# Mutating a minibinder against a Pseudomonas DUF1311 protein

A tyrosine hydrogen-bonded to a binder glutamine distinguished this largely helical site on a DUF1311 domain-containing protein from Pseudomonas.

Target sequence: MMALSGFTNERIPIVYRKASLILCLSCLPFLSQAADYDIKKYCAKVSESVGGSAQIELGCRDLEADAKAEIPAKNASPKILKYCDQVAKSVGGSYQILGGCIDQELEAQAQLDK

Starting binder: SLSLSEIAAFFFRLFTEFFRFFFRNFFNNNGGGGHHEEEEEELRKALLTLRLMARQFMRFMEYFERRRRRRR

Computed backbone of the complex, before any changes:
Amino acid sequence: MMALSGFTNERIPIVYRKASLILCLSCLPFLSQAADYDIKKYCAKVSESVGGSAQIELGCRDLEADAKAEIPAKNASPKILKYCDQVAKSVGGSYQILGGCIDQELEAQAQLDK
Amino acid sequence: SLSLSEIAAFFFRLFTEFFRFFFRNFFNNNGGGGHHEEEEEELRKALLTLRLMARQFMRFMEYFERRRRRRR
């Protein structure tokens, strides 16, 4: 029997206290969504487009890692994230493209709010 | 180690190939224009992507310029 009879919500308040532990479970759909670009693969393509260069590839990886780290602080809305994810994926999945797209969308939003 | 001229040649070549690819695809998709709204959205995305790649190029140049200065 699903004694869950479900509408006894008293058991659920106890579960919410573990939100910090359960974040991993809640984040699974989020992790599989947009923020999982392959930096090594993208930067290998960048390097190959110019004939192969280790310095270009390393610089690309450094800049991608920096851009990835900056994404959360931009506080982009889900709508902006969804749009800019499409743009970033059009070049093979790049955090620099994603971050730049978000910056332009946020700047445009700020202009509209003036 | 890469020189500034090699970096500039790299980005000029990348820019040229991107433009050639973009215009070739644009002409193929725009050959009579019965779907103006879809074509305008695709053009808008392509122009945005081009702008963002130019920004990425400028950041790349700054990155290598900083590394050249630090070698001093």

That pair was target Tyr42 and binder Gln56. The 72-residue minibinder had two helices, the second supplying most of the initial interface. All structures and shifts in binding described here were computed, and none was checked by experiment.

## Candidate 1

L48N/F60W changed binder Leu48, which lay against target Tyr83, and binder Phe60, which covered target Ile56, Gly59 and Leu63. Predicted affinity was lower than for the starting design. No reliable pose emerged, so crowding by tryptophan remained only a possibility.

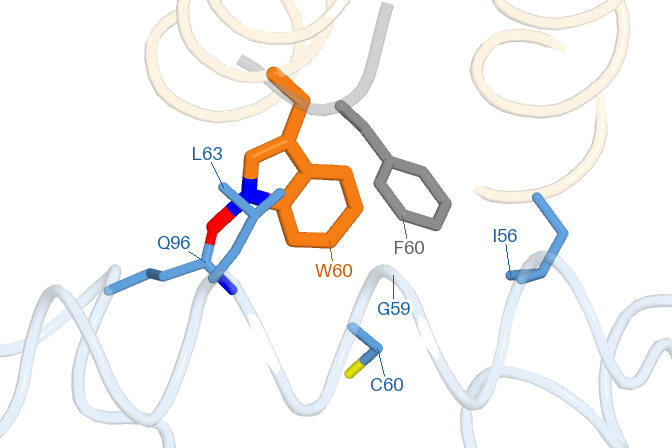
F60W near Ile56, Gly59 and Leu63, with the old side chain gray, the new one orange and target residues blue. In every panel, a dashed line is a polar contact in that particular model; the description keeps to bonds found in a majority of the models.

## Candidate 2

F60M/R71Q replaced the same phenylalanine, plus a binder arginine without a lasting target partner. This was a better predicted binder and became the current lead. Binder Met60 met target Ile56, Cys60 and Leu63, while binder Met53 and Gln56 settled against target Val91 and Tyr42, respectively. Flexible methionine may have let the helix seat more closely, though neither mutation was tested alone.

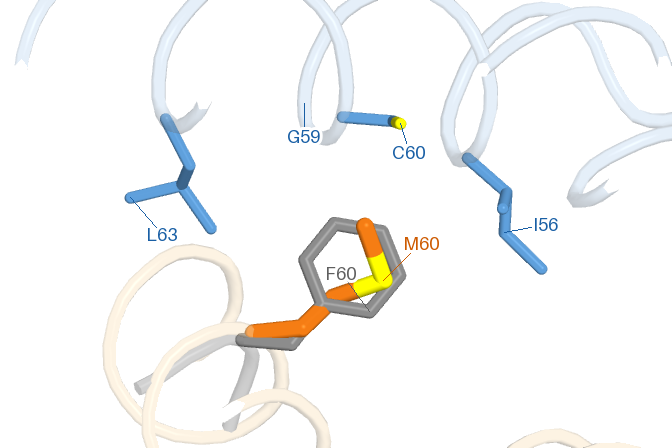
F60M beside target Ile56, Cys60 and Leu63.

## Candidate 3

In L2V/F10A/L14M/F21D, binder Leu2 had contacted target Ile56, binder Phe10 target Val50, and binder Leu14, faintly, target Ser49; binder Phe21 had no regular partner. Predicted affinity was much higher, and all four mutations were carried forward.

Binder Val2 lay against target Gln55 and Ile56, its backbone hydrogen-bonding to the glutamine. Binder Ala10 only skimmed the surface, Met14 reached target Val46, and binder Leu48 left target Tyr83. Removing a bulky ring perhaps improved the first helix's fit, but the credit belonged to the set.

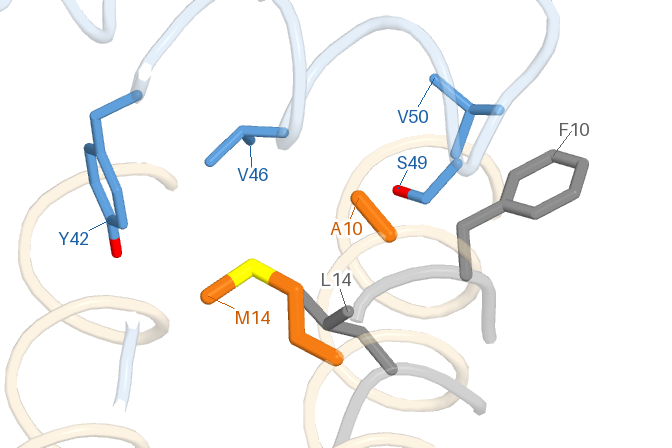
F10A/L14M near target Tyr42, Val46, Ser49 and Val50.

## Candidate 4

R51L/Q56I replaced binder Arg51, hydrogen-bonded to target Gln104, and binder Gln56, which bonded to target Tyr42 and Ser94 and leaned on Gln96. The pair was expected to hurt severely relative to the current lead. The binder could not be placed reliably, plausibly because hydrocarbon side chains cannot supply those bonds.

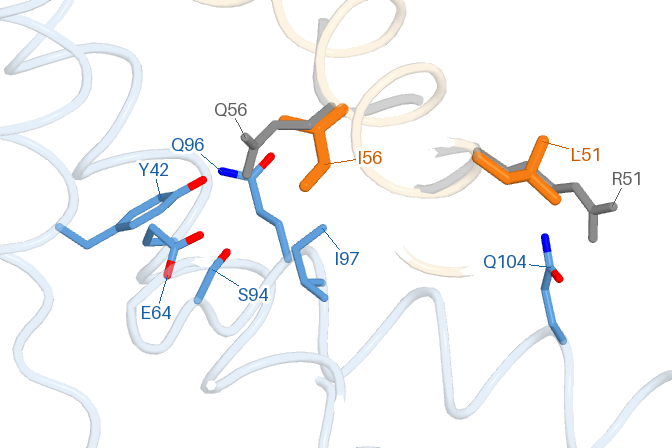
R51L/Q56I with target Tyr42, Ser94 and Gln104.

## Candidate 5

F18T/R55H/Q56G/F64Q altered binder Gln56 along with Phe18, which grazed target Ser90 and Val91; binder Arg55, salt-bridged to target Asp103; and binder Phe64, resting on target Gln55 and Ile56. It was a far poorer predicted binder. Binder Thr18 found target Val91 and binder Gln64 bonded to target Gln55's backbone, but these apparently could not offset the lost salt bridge and the bonds to target Tyr42 and Ser94. Glycine may also have loosened the helix.

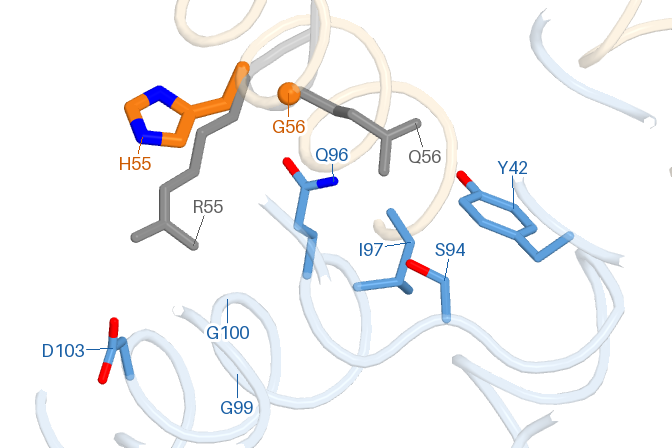
R55H/Q56G near target Tyr42, Ser94 and Asp103.

## Candidate 6

A10G/E41Q/K45E/Y63Q involved the lightly engaged binder Ala10; binder Glu41 and Lys45, hydrogen-bonded to target Tyr83 and Gln86, respectively; and binder Tyr63, lying across target Gly59, Asp62 and Leu63. Predicted affinity was much lower. Without a trustworthy pose, the helical glycine, charge reversal and lost ring were all suspects.

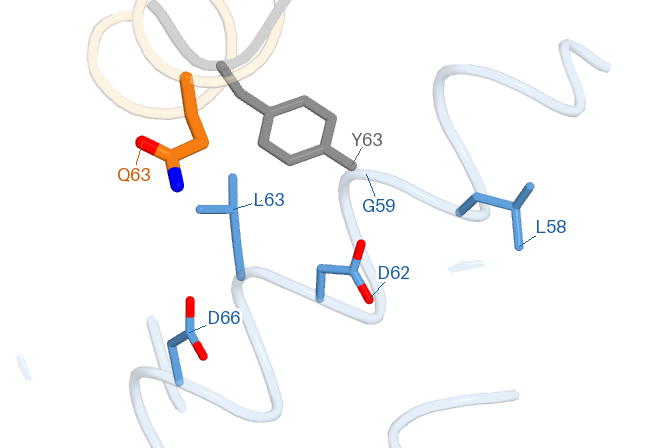
Y63Q beside target Gly59, Asp62 and Leu63.

## Candidate 7

Q56H/Y63W exchanged the binder's hydrogen-bond partners for target Tyr42 and Asp62. Predicted affinity was about the same, and the current lead stayed. Binder His56 kept the bond to target Tyr42, though not to Ser94. Binder Trp63 bonded to target Asp62 and also reached Leu58. Both replacements seemed to preserve enough of the original chemistry.

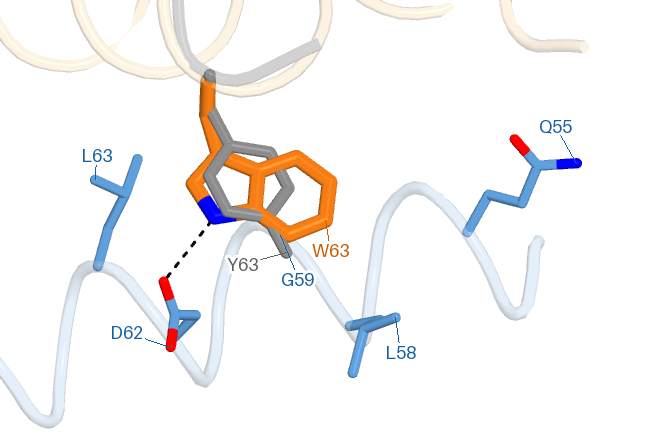
Y63W with target Leu58, Gly59, Asp62 and Leu63.

## Candidate 8

R13S/R55Q removed binder Arg13, bonded to target Ser49's backbone, and binder Arg55, paired with target Asp103. It was expected neither to help nor to hurt, and was not kept. The serine merely brushed target Ser49 and the glutamine target Gln104, suggesting that the salt bridge was dispensable, as solvent-exposed ion pairs often are.

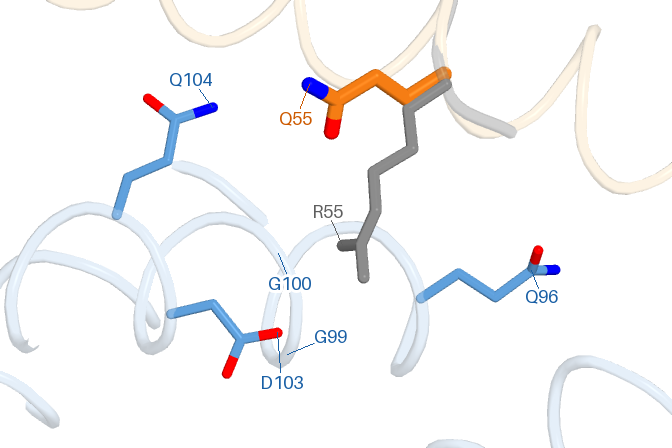
R55Q near target Asp103 and Gln104.

## Candidate 9

V2T/E6D/Q56F/F64K changed binder Gln56 together with Val2, Glu6 and Phe64, all of which touched target Ile56, the glutamate only lightly. The result was a much poorer predicted binder, with no dependable pose. Polar groups around a hydrophobic patch, and a ring unable to replace glutamine's hydrogen bonds, could each have contributed.

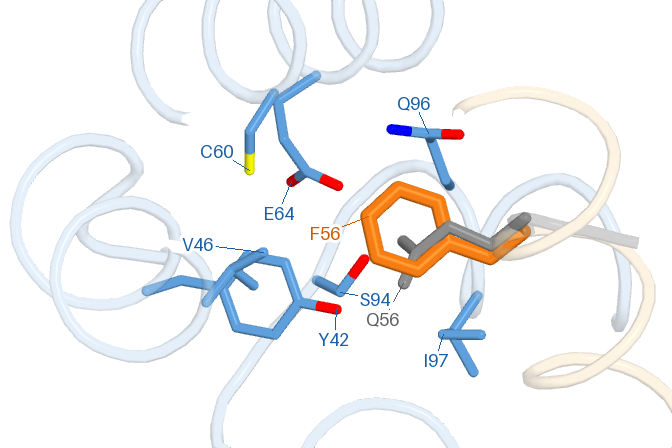
Q56F among target Tyr42, Ser94 and Gln96.

## Candidate 10

R55E/F64L reversed the charge facing target Asp103 and shrank the side chain covering target Gln55 and Ile56. Predicted affinity was lower. Binder Glu55 disengaged and Leu64 scarcely reached target Gln55, although binder Ile7 picked up target Ile56. Charge repulsion, reduced packing or both were likely causes.

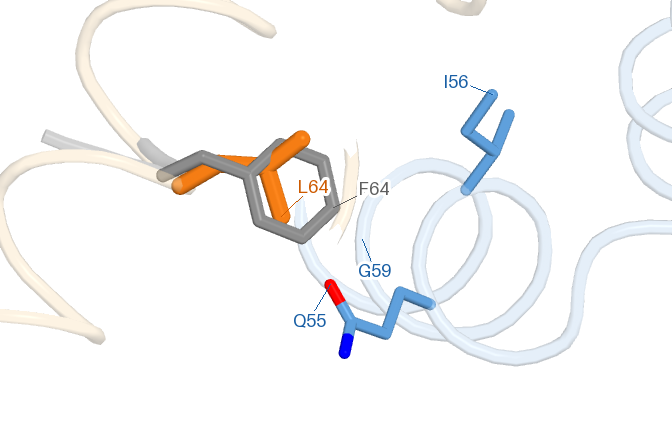
F64L beside target Gln55, Ile56 and Gly59.

## Candidate 11

L52Q/Q56R replaced binder Leu52, nestled against target Ile97, Gly100 and Cys101, and the glutamine facing target Tyr42. These mutations were expected to hurt greatly. No convincing complex was obtained; an amide probably suited the nonpolar patch poorly, and arginine may have been too long.

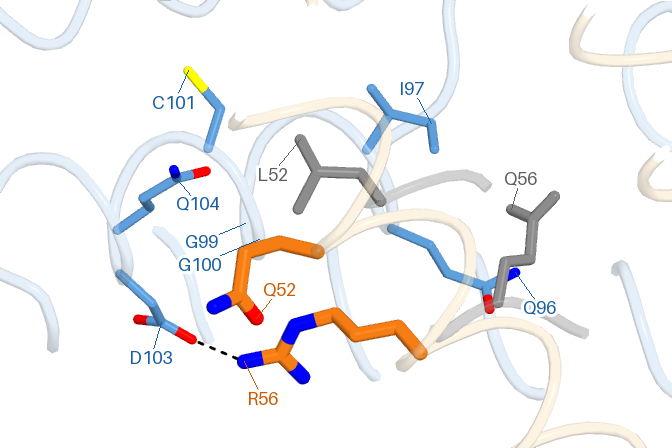
L52Q/Q56R near target Gln96, Ile97, Gly100 and Cys101.

## Candidate 12

A9E/E17D changed binder residues that just reached target Val50 and Lys45, respectively. Predicted affinity was essentially unchanged, so neither mutation was retained. Binder Glu9 leaned on target Val50 while binder Asp17 lost contact, suggesting a minor trade at the rim.

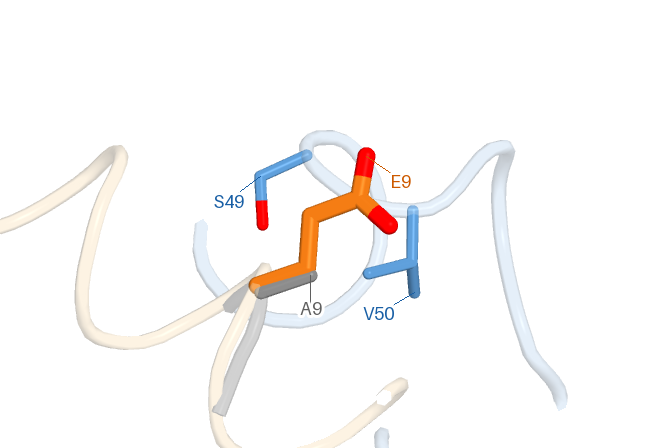
A9E beside target Ser49 and Val50.

## Candidate 13

In I7L/K45R/L52M/M60E, the original binder residues had contacted, in order, target Ile56 (marginally), Tyr83 and Gln86, the Ile97 patch, and Cys60. Predicted affinity was far lower, and the pose was uncertain. Three changes were conservative, making a carboxylate at the nonpolar Cys60 site the likeliest, though unproven, cause.

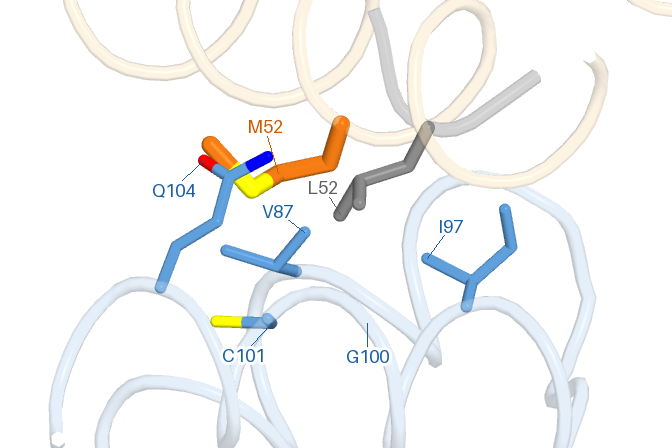
L52M with target Ile97, Gly100 and Cys101.

## Candidate 14

V2Q/A10T/E41F/R51H altered the binder's contacts with, respectively, target Gln55 and Ile56, the surface around Ser49, Tyr83, and Gln104. This was a far poorer predicted binder. Binder Phe41 and His51 kept their partners, but Gln2 and Thr10 made no lasting contact. Release of the binder's N-terminal region probably outweighed packing gained elsewhere.

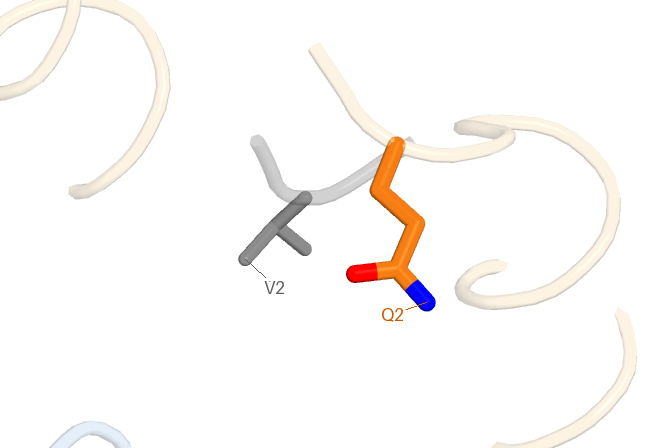
V2Q, with the old binder overlaid on the new pose and no target residue near enough to draw.

## Candidate 15

S1D/R13S/E17D/Q56L changed binder Ser1, which grazed target Gln55, and revisited the partners of target Ser49, Lys45 and Tyr42. The combination was expected to hurt substantially. Binder Leu56 still touched target Gln96 but lacked the bonds to Tyr42 and Ser94. Since R13S and E17D had appeared in neutral candidates, Q56L was the leading suspect, although S1D was not excluded.

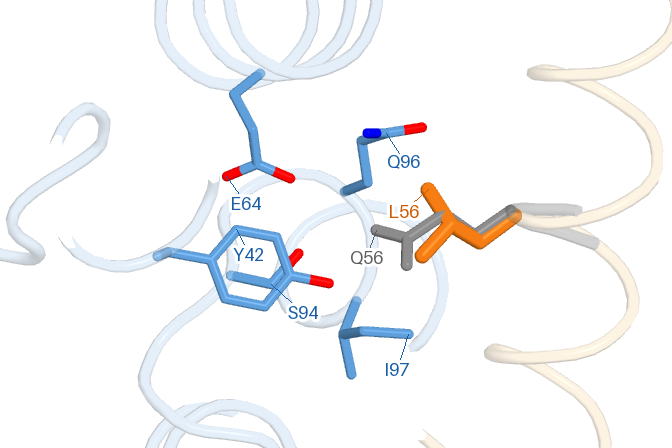
Q56L near target Tyr42, Ser94 and Gln96.

## Candidate 16

F27D/M53L/R55Q/M58E replaced binder Phe27 and Met58, both without stable target contacts, plus the partners of target Val91 and Asp103. Predicted affinity held roughly level, leaving the current lead in place. Binder Leu53 contacted target Val91 and Ile97, and the missing salt bridge again seemed tolerable.

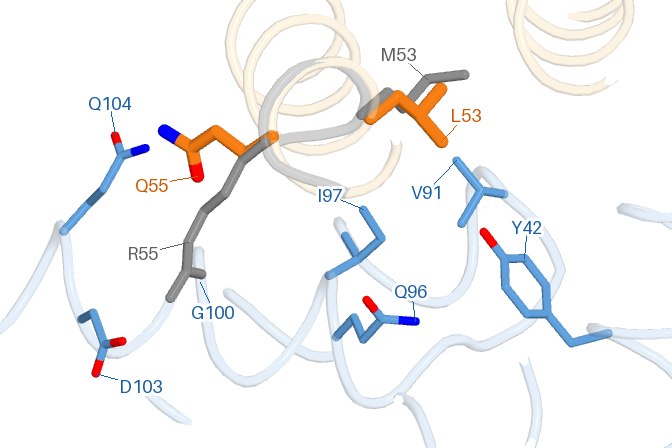
M53L/R55Q with target Val91, Ile97 and Asp103.

## Candidate 17

E6L/F19L changed binder Glu6, at the edge of target Val50 and Ile56, and binder Phe19, which had no consistent target partner. Predicted affinity was higher, and both mutations were kept. Binder Leu6 now rested on those two target residues, while binder Leu19 remained unengaged. Matching a hydrophobic patch with leucine was the probable explanation, though E6L was not tested alone.

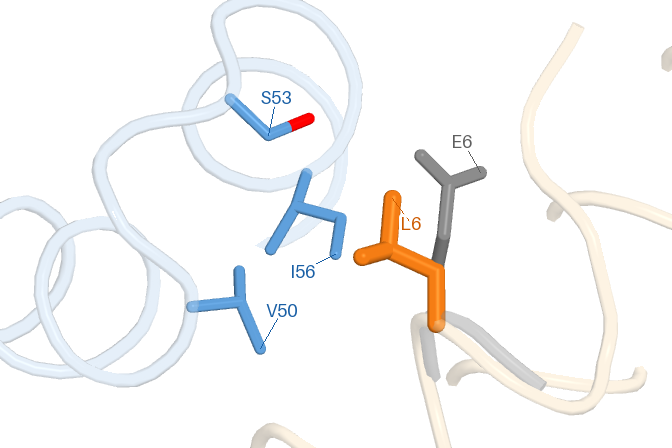
E6L beside target Val50, Ser53 and Ile56.

## The resulting design

Candidate 17 was best overall, a far better predicted binder than the start, with a confidently modelled interface. It carried L2V/E6L/F10A/L14M/F19L/F21D/F60M/R71Q.

Final sequence: SVSLSLIAAAFFRMFTEFLRDFFRNFFNNNGGGGHHEEEEEELRKALLTLRLMARQFMRMMEYFERRRRRQR

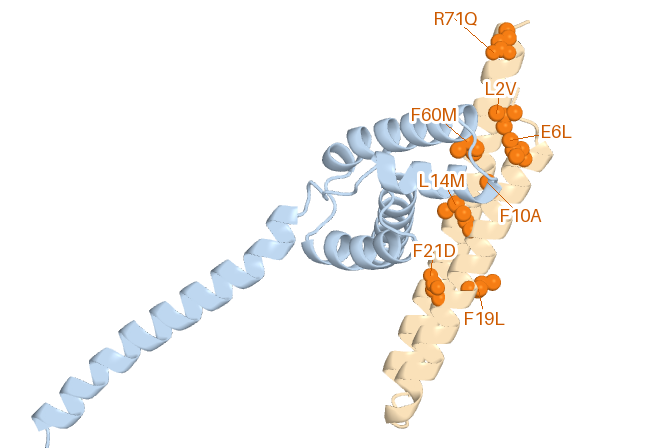
The final complex, with the target pale blue, the binder pale orange and side chains differing from the start as orange spheres.

## What this target wants

The predictions favored hydrophobic cover from binder Val2, Leu6 and Phe64 around target Ile56, with small binder Ala10 beside target Ser49 and binder Met14 against target Tyr42 and Val46. They also favored nonpolar binder Leu52, Met53 and Met60 against target Ile97, Val91 and Cys60, respectively.

Binder position 56 appeared to need a hydrogen-bond partner for target Tyr42, glutamine or histidine, and binder position 63 an aromatic donor for target Asp62, tyrosine or tryptophan. Binder Lys45 and Arg51 supplied bonds to target Gln86 and Gln104, whereas the salt bridge to target Asp103 looked optional.

Although mutations always came in groups, the predictions argued against nonpolar residues, glycine or arginine at binder position 56, polar replacements at 2, 52, 60 and 64, and acids at 45 and 55.